The binder covers a mixed surface of its target, the Smr domain-containing protein: an exposed strand rich in aromatic residues, a positively charged stretch of helix beside it, and the loop that follows the strand. The binder is a minibinder of 91 residues. The structures and the effects of substitutions described here all come from computation; no experiment has tested them.

Target sequence: MKIKTLDLHMVRHAYVDDKVREFLNFADLPVRIITGRSKQMREIVLAIINEYEYEFHFESAHNFGALIISDIKR

Starting binder sequence: MSEKAKQILEAIRKVIANPSRPQGYLITSDDKKSSVVVQPDPDEKTGKYSKLLVGFIDKNGNDSSIVVDLEEVTEEVSEELIRKALATLNQ

Modelled complex:
């Protein structure tokens, strides 16, 4: 199954918050967000995911540059 | 046991209890500069979430991880994982 992906690697940090919120507001879960290995990018995205109370996980041990947002927290 | 250690242990237990719902548990240092994630990890061949991943993200943004088959996560393994996680969070 293909999942919708937001790729942030070319996005300036100042615009990341708005782009992530827009993406999450219109997307059906699950989705993928590509942050790259930037500490700041991961922190911005994870803060929004936590505010939205979504479940997430890193895609795998081999890819800490991508987050899977899987469900609403229960 | 410290509050962070309790959080990491509880996250490990939650992953063991329900690995088919792949949820990450993020434990962040008090200064928010380092983090540990605990989550299921997929087996590369089967795609099933049969492994425990503990990821360490240090204050410089360097990431590393340990992956253990869920059936091999003993109390001793958990204690070692918690020790390594605390070393990351207390840098």

At the centre of this surface lie target residues F56, H57 and F58, with the acidic E55 and D71 at one end. Target residues S60, A61, H62 and F64 form the loop side, and K39 and R42 line the helix. In the starting design, binder loop residues 21 to 24 run along E55 to H57, while binder strand residues V37, Q39 and I57 cover F58. Binder D63 pairs its negative charge with target R37 and R42. Each design below is compared with the best design so far, which at first is the starting design.

## Design 1: Q23H and Q39W

With Q23H in a binder loop and Q39W in binder strand 2, predicted binding is much weaker, and the starting design remains the best so far. Before the change, binder Q23 packs against target E55. Binder Q39 lies over target H57 and F58, and its side chain hydrogen-bonds to the backbone of F58. The model of the new complex settles on no reliable placement, so there are no new contacts to interpret. Tryptophan's bulk at position 39 may be hard to fit, but the two substitutions cannot be separated.

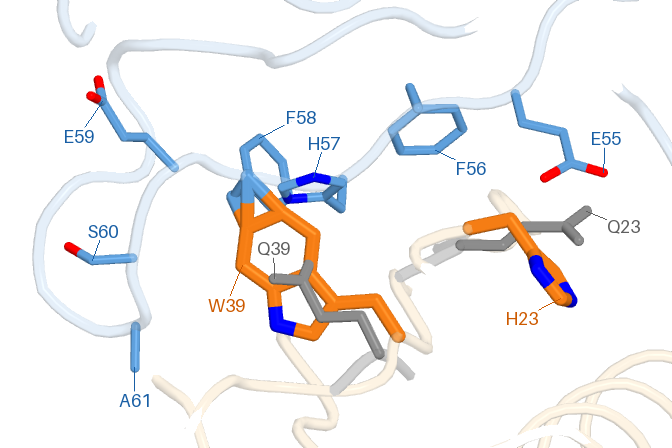
Close-up of Q39W and Q23H, with the old side chains in gray, the new ones in orange and target residues E55, F56, H57, F58, E59, S60 and A61 in blue. Each close-up shows one of several predicted models, with close polar atoms joined by dashes; only those that persist from model to model count as bonds in the text.

## Design 2: Q39M and I57A

The substitutions Q39M, in binder strand 2, and I57A, in binder strand 3, are predicted to weaken binding by a large margin. The starting design is kept. Binder Q39 contacts target H57 and F58 and hydrogen-bonds to the F58 backbone; binder I57 also rests on F58. Again the model gives no dependable arrangement of the two proteins. Both changes take something from the area around F58: methionine cannot replace the glutamine's hydrogen bond, and alanine offers less nonpolar surface than isoleucine. Either loss, or both, may contribute.

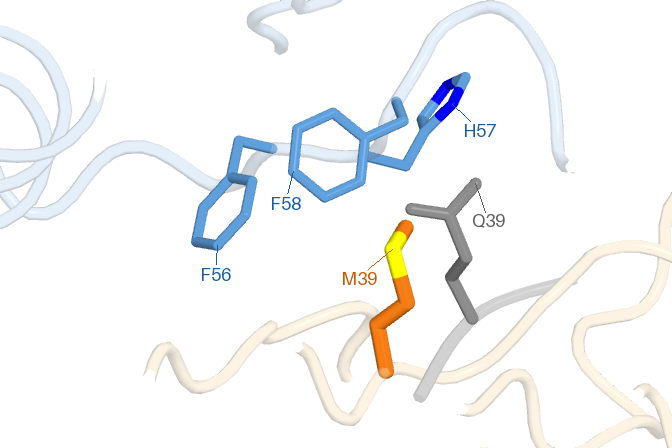
Close-up of Q39M, with target residues F56, H57 and F58.

## Design 3: D41E and E44M

Here D41E, in binder strand 2, is combined with E44M, in the loop after it, and the modelled interaction gets weaker. The best design so far does not change. Binder D41 starts with a side-chain hydrogen bond to the backbone of target A61, and binder E44 with a hydrogen bond to target H62. Afterwards E41 only grazes target S60 and A61, and M44 has no lasting contact. Binder P42 also loses its packing on S60, and binder L53 its packing on F64. The likely reason is this general loosening on the loop side, though the share of each substitution is unknown.

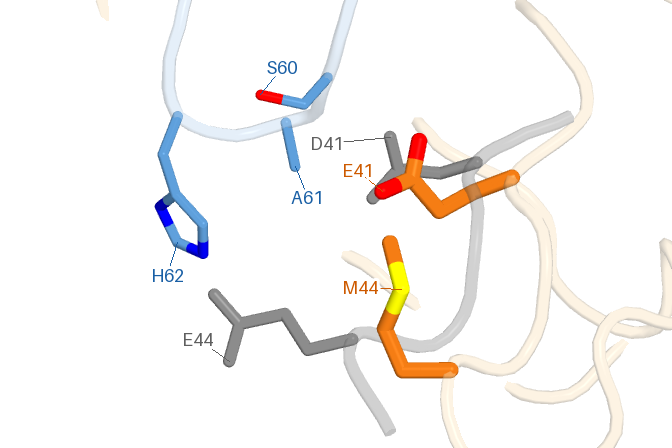
Close-up of D41E and E44M, with target residues S60, A61 and H62.

## Design 4: Y49L and D63E

Predicted affinity decreases with Y49L, in a binder loop, and D63E, in binder strand 4, so this design is not carried forward. Binder Y49 makes only a light contact with target H57, and L49 makes none that lasts. At position 63, glutamate keeps the salt bridges to target R37 and R42 and the packing on F64, but loses the packing on R37. Elsewhere, binder P22 comes off H57, V37 comes off F64, and D41 loses its hydrogen bond to the A61 backbone. Since the charge at 63 is preserved, charge does not account for the result; the scattered lost contacts may.

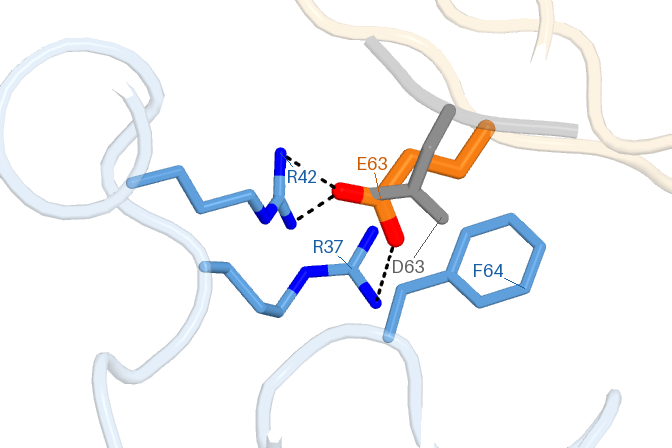
Close-up of D63E, with target residues R37, R42 and F64.

## Design 5: G24A and D41M

With G24A in a binder loop and D41M in binder strand 2, predicted binding is stronger, and this becomes the best design so far. Binder A24 keeps the backbone-to-backbone hydrogen bond with target F56 and adds packing on F56 and H57. Binder M41 gives up the aspartate's hydrogen bond to the A61 backbone and packs on target S60 instead. Binder I57 gains contact with F64, and S65 gains a side-chain hydrogen bond to the A61 backbone, while E44 loses its hydrogen bond to H62. The added nonpolar contact probably helps, but neither substitution can claim the gain alone.

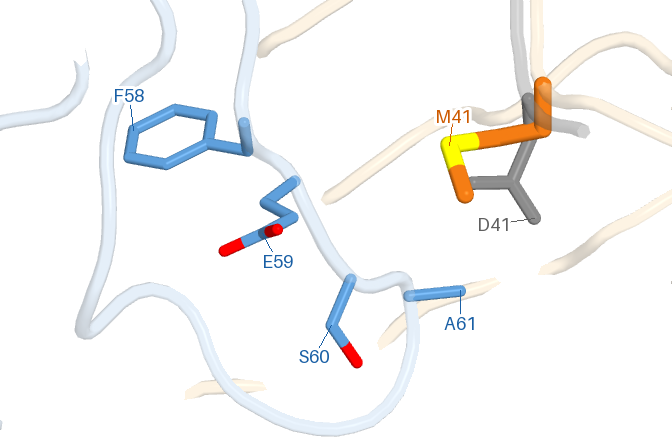
Close-up of D41M, with target residues F58, E59, S60 and A61.

## Design 6: M41Q and S64K

The pair M41Q, in binder strand 2, and S64K, in binder strand 4, is predicted to weaken binding, and the best design so far stands. Binder M41 packs on target S60; Q41 loses that and touches A61 only faintly. Position 64 has a slight contact with target F64 both before and after. Binder V37 gains packing on F64, which evidently does not compensate. Glutamine's polar side chain may simply pack less well here than methionine's nonpolar one, although S64K could also play a part.

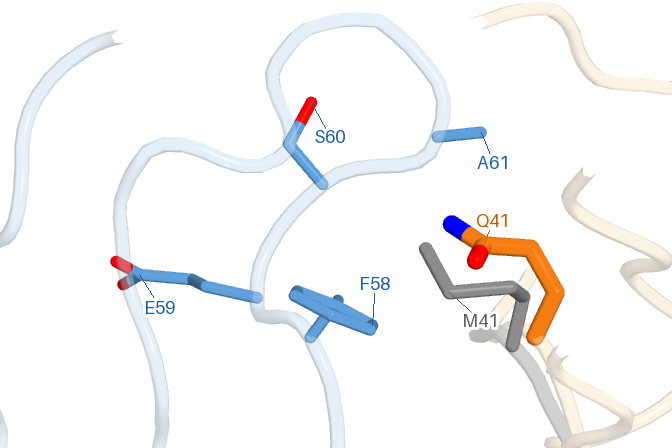
Close-up of M41Q, with target residues F58, E59, S60 and A61.

## Design 7: A24D

The single substitution A24D, in the binder loop along target F56, makes predicted binding much weaker and is not kept. Binder A24 shares a backbone-to-backbone hydrogen bond with F56 and packs on F56 and H57. With aspartate the model finds no trustworthy placement, so the fate of those contacts is unknown. A larger, charged side chain may not suit a spot where alanine makes a small nonpolar contact.

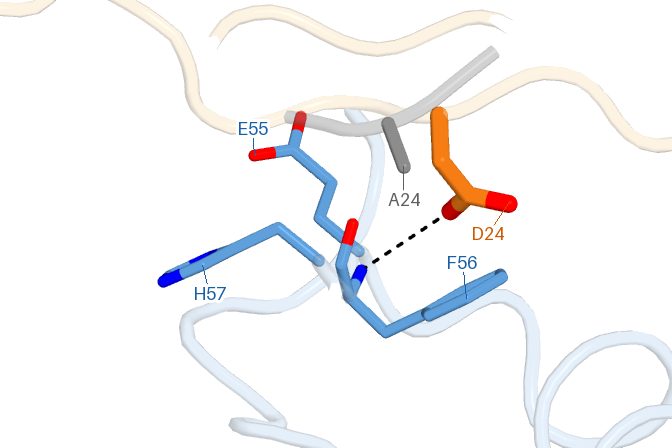
Close-up of A24D, with target residues E55, F56 and H57.

## Design 8: A24N

At the same loop position, A24N also causes a large drop in predicted affinity, leaving the best design so far in place. The contacts at stake are the same: the backbone pairing with target F56 and the packing on F56 and H57. Once more the modelled complex has no reliable arrangement. Asparagine is close to aspartate in size but carries no charge, which suggests that charge alone is not the problem; size and polarity remain plausible reasons.

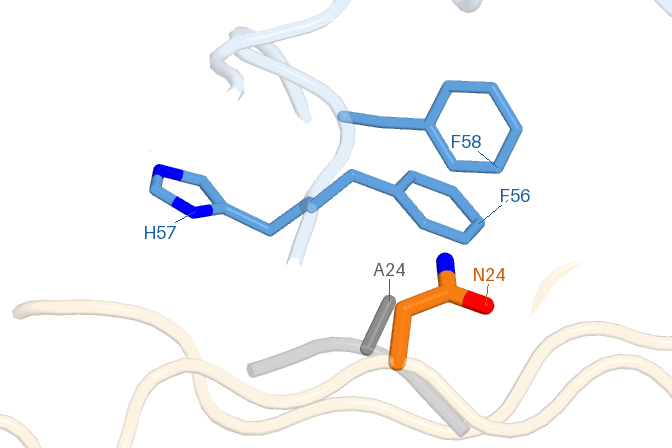
Close-up of A24N, with target residues F56, H57 and F58.

## Design 9: L26F

When L26 in binder strand 1 becomes phenylalanine, the modelled interaction gets weaker, and leucine is retained. Binder L26 only lightly touches target L46 and F56, whereas F26 packs on L46 and F58. Binder Y49 also gains a hydrogen bond to target H57. Against these gains, binder R21 loses its salt bridge with target D71. That loss may outweigh the extra aromatic contact, but the contacts do not settle the matter.

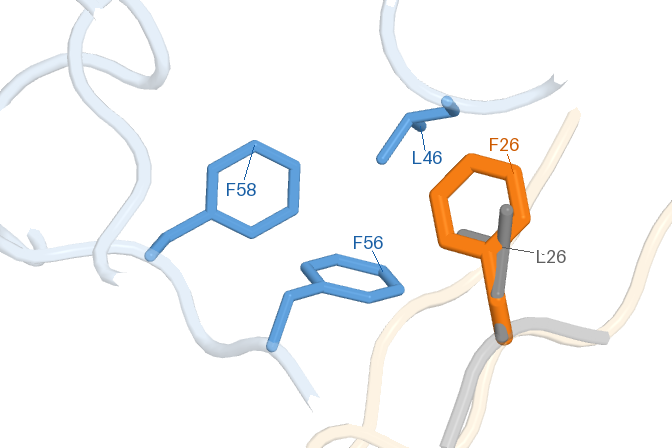
Close-up of L26F, with target residues L46, F56 and F58.

## Design 10: Q23V and S35K

Predicted affinity increases with Q23V, in a binder loop, and S35K, in binder strand 2; both are carried forward. Binder V23 still packs on target E55, as the glutamine does. The clearer change is at position 35, where serine has no steady partner and lysine forms a salt bridge with target E43 and packs on L46. Binder I57 and the backbone of G61 gain contacts with R42, and N62 gains a hydrogen bond to K39, while the K33 backbone loses its own to K39. Opposite charges at K35 and E43 offer a likely reason, though Q23V is not ruled out.

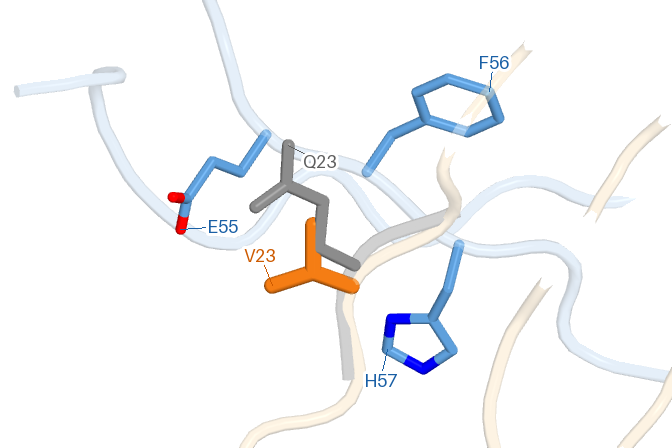
Close-up of Q23V, with target residues E55, F56 and H57.

## Design 11: V23R and G61E

Together, V23R in the binder loop and G61E in binder strand 4 are predicted to weaken binding, so the best design so far is unchanged. Binder R23 keeps the packing on target E55 and adds a salt bridge to it. Binder E61, however, loses the backbone hydrogen bond to target R42 and only brushes K39. Binder I57 also leaves R42, and N62 loses its hydrogen bond to K39. Since binder R21 already pairs with E55, a second positive charge there may add little.

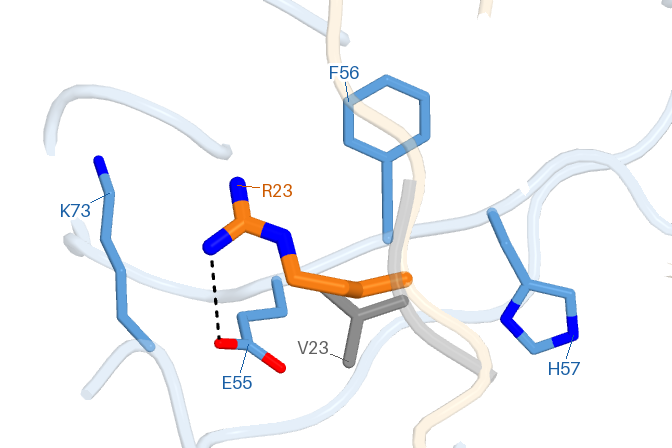
Close-up of V23R, with target residues E55, F56, H57 and K73.

## Design 12: Q39N

Shortening Q39 to asparagine in binder strand 2 gives weaker predicted binding, and glutamine stays. Yet N39 keeps every main contact: packing on target H57 and F58, and the side-chain hydrogen bond to the F58 backbone. Binder P40 and Y49 even gain contacts with H57. The losses are elsewhere, as binder I57 comes away from R42 and F64, and the G61 backbone loses its hydrogen bond to R42. The shorter side chain may shift the fit slightly, but the contacts at position 39 do not explain the result.

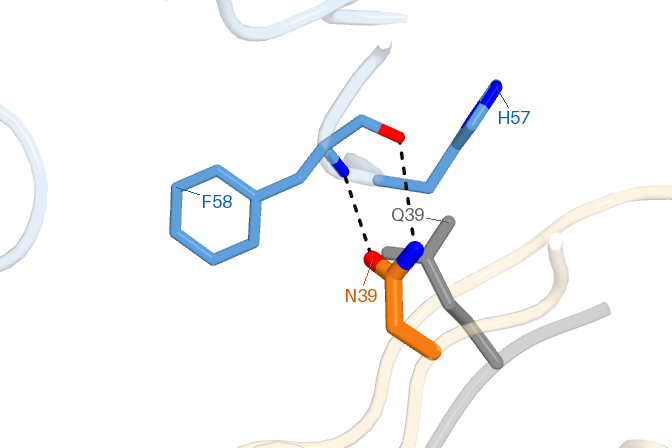
Close-up of Q39N, with target residues H57 and F58.

## Design 13: K35S and G55A

With K35S in binder strand 2 and G55A in binder strand 3, the modelled interaction gets much weaker, and neither is kept. Binder S35 has no steady contact, so the salt bridge with target E43 and the packing on L46 disappear. Binder A55 does pack on target F64, where glycine barely reaches it. Binder I57 loses R42 and F64, and the G61 backbone loses its hydrogen bond to R42. Serine's lack of charge probably matters, but G55A may share the blame.

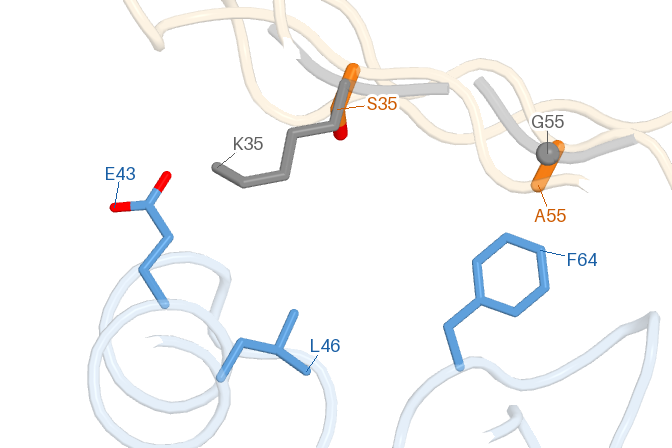
Close-up of K35S and G55A, with target residues E43, L46 and F64.

## Design 14: Q39Y

Tyrosine in place of Q39, in binder strand 2, is predicted to weaken binding strongly, and the best design so far is retained. The binder now sits differently on the target. Instead of contacting H57 and F58, Y39 hydrogen-bonds to target R42 and E43 and packs on E43, L46 and F56. The large aromatic side chain may not fit the glutamine's place, and its new contacts do not make up for the move.

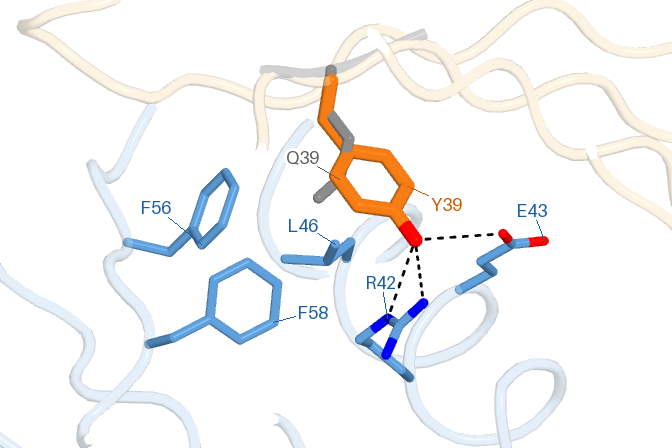
Close-up of Q39Y, with the old binder laid onto the new pose and target residues R42, E43, L46, F56 and F58.

## Design 15: I57L

Replacing I57 with leucine in binder strand 3 gives stronger predicted binding, and L57 joins the best design so far. Both side chains pack on target R42 and F64. Around them, binder L26 gains packing on L46, K35 gains packing on E43, and the K33 backbone hydrogen-bonds to K39. In exchange, the G61 backbone loses its hydrogen bond to R42, and N62 loses its own to K39. Leucine is as nonpolar as isoleucine but differently branched, which may ease the surrounding fit; its own contacts do not show why.

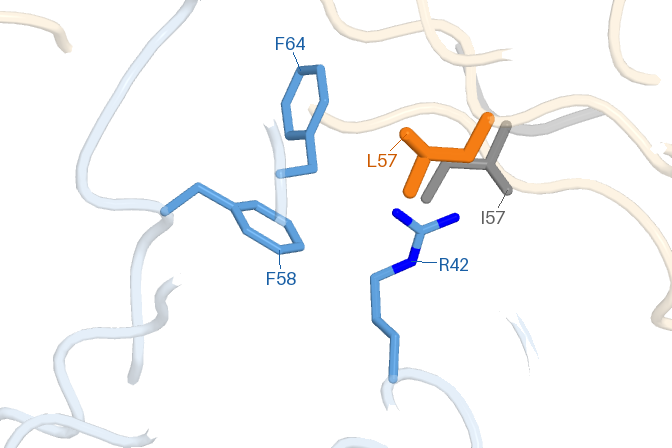
Close-up of I57L, with target residues R42, F58 and F64.

## Design 16: R21H and L53F

The combination of R21H, in a binder loop, and L53F, in binder strand 3, lowers predicted affinity and is set aside. Binder R21 forms salt bridges with target E55 and D71, despite the like charge of R74 nearby. H21 retains only a hydrogen bond to E55. Binder F53 packs on target A61 and F64 just as leucine does. Binder K35 also loses its packing on E43 and L46, and S65 its hydrogen bond to the A61 backbone. The lost charge pairing at position 21 is a plausible cause, but L53F cannot be excluded.

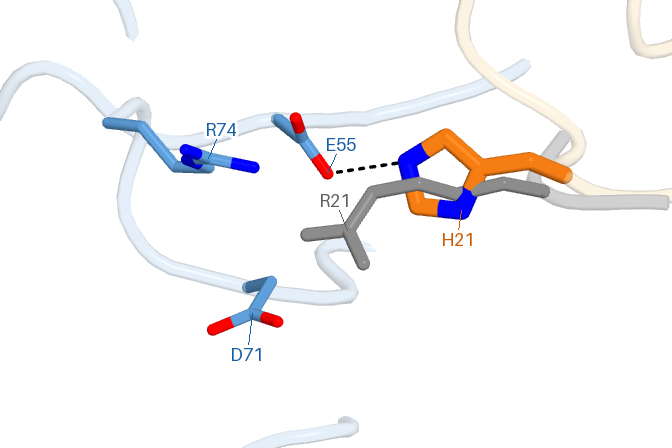
Close-up of R21H, with target residues E55, D71 and R74.

## Design 17: A24V and D63Y

With A24V in the binder loop and D63Y in binder strand 4, predicted binding is much weaker, and the best design so far keeps A24 and D63. There, A24 pairs with the backbone of target F56 and packs on F56 and H57, while D63 forms a salt bridge with R42 and packs on F64. The new model offers no reliable placement. Tyrosine lacks the negative charge that faces R42, and valine is bulkier than alanine; either could be responsible.

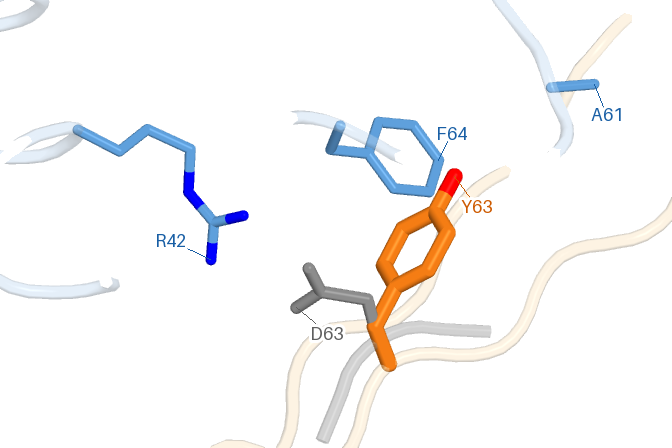
Close-up of D63Y, with the variant laid onto the earlier design's pose and target residues R42, A61 and F64.

## The overall best design

The best design overall is the one reached with I57L. It carries Q23V, G24A, S35K, D41M and I57L, and its predicted binding is far stronger than that of the starting design.

Final binder sequence: MSEKAKQILEAIRKVIANPSRPVAYLITSDDKKSKVVVQPMPDEKTGKYSKLLVGFLDKNGNDSSIVVDLEEVTEEVSEELIRKALATLNQ

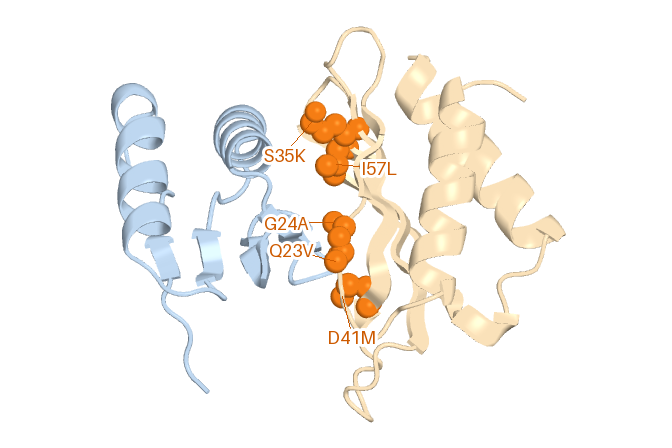
The whole final complex, with the target in pale blue, the binder in pale orange and the side chains that differ from the start shown as orange spheres.

## What this target wants from a binder

The predictions favor a small nonpolar residue at binder position 24, close against target F56 and H57. Alanine serves well, while aspartate and asparagine each fail alone; valine also fares badly, but only alongside D63Y. Position 39 favors glutamine, which covers H57 and F58 and hydrogen-bonds to the F58 backbone. Asparagine and tyrosine are each worse alone, and methionine and tryptophan are worse in combinations.

Charge should match the target's ends. Arginine at 21 faces E55 and D71, lysine at 35 faces E43, and an acid at 63 faces R42. Support for these three comes from paired substitutions, so it is suggestive rather than firm. Aspartate is the safer choice at 63, since glutamate keeps the salt bridges but appears only in a weaker pair.

Nonpolar side chains suit the rest of the contact area. Leucine is favored over isoleucine at 57 and over phenylalanine at 26, both from single substitutions. Methionine at 41 and valine at 23 look favorable, with less certainty because other changes came with them. Leucine at 53 covers A61 and F64, and phenylalanine there has no demonstrated advantage.

What to avoid is bulk or polarity at 24, a large aromatic at 39, and the loss of charged partners at the edges. Extra contacts alone are a poor guide: L26F and V23R both add some, yet the designs carrying them are predicted to bind more weakly.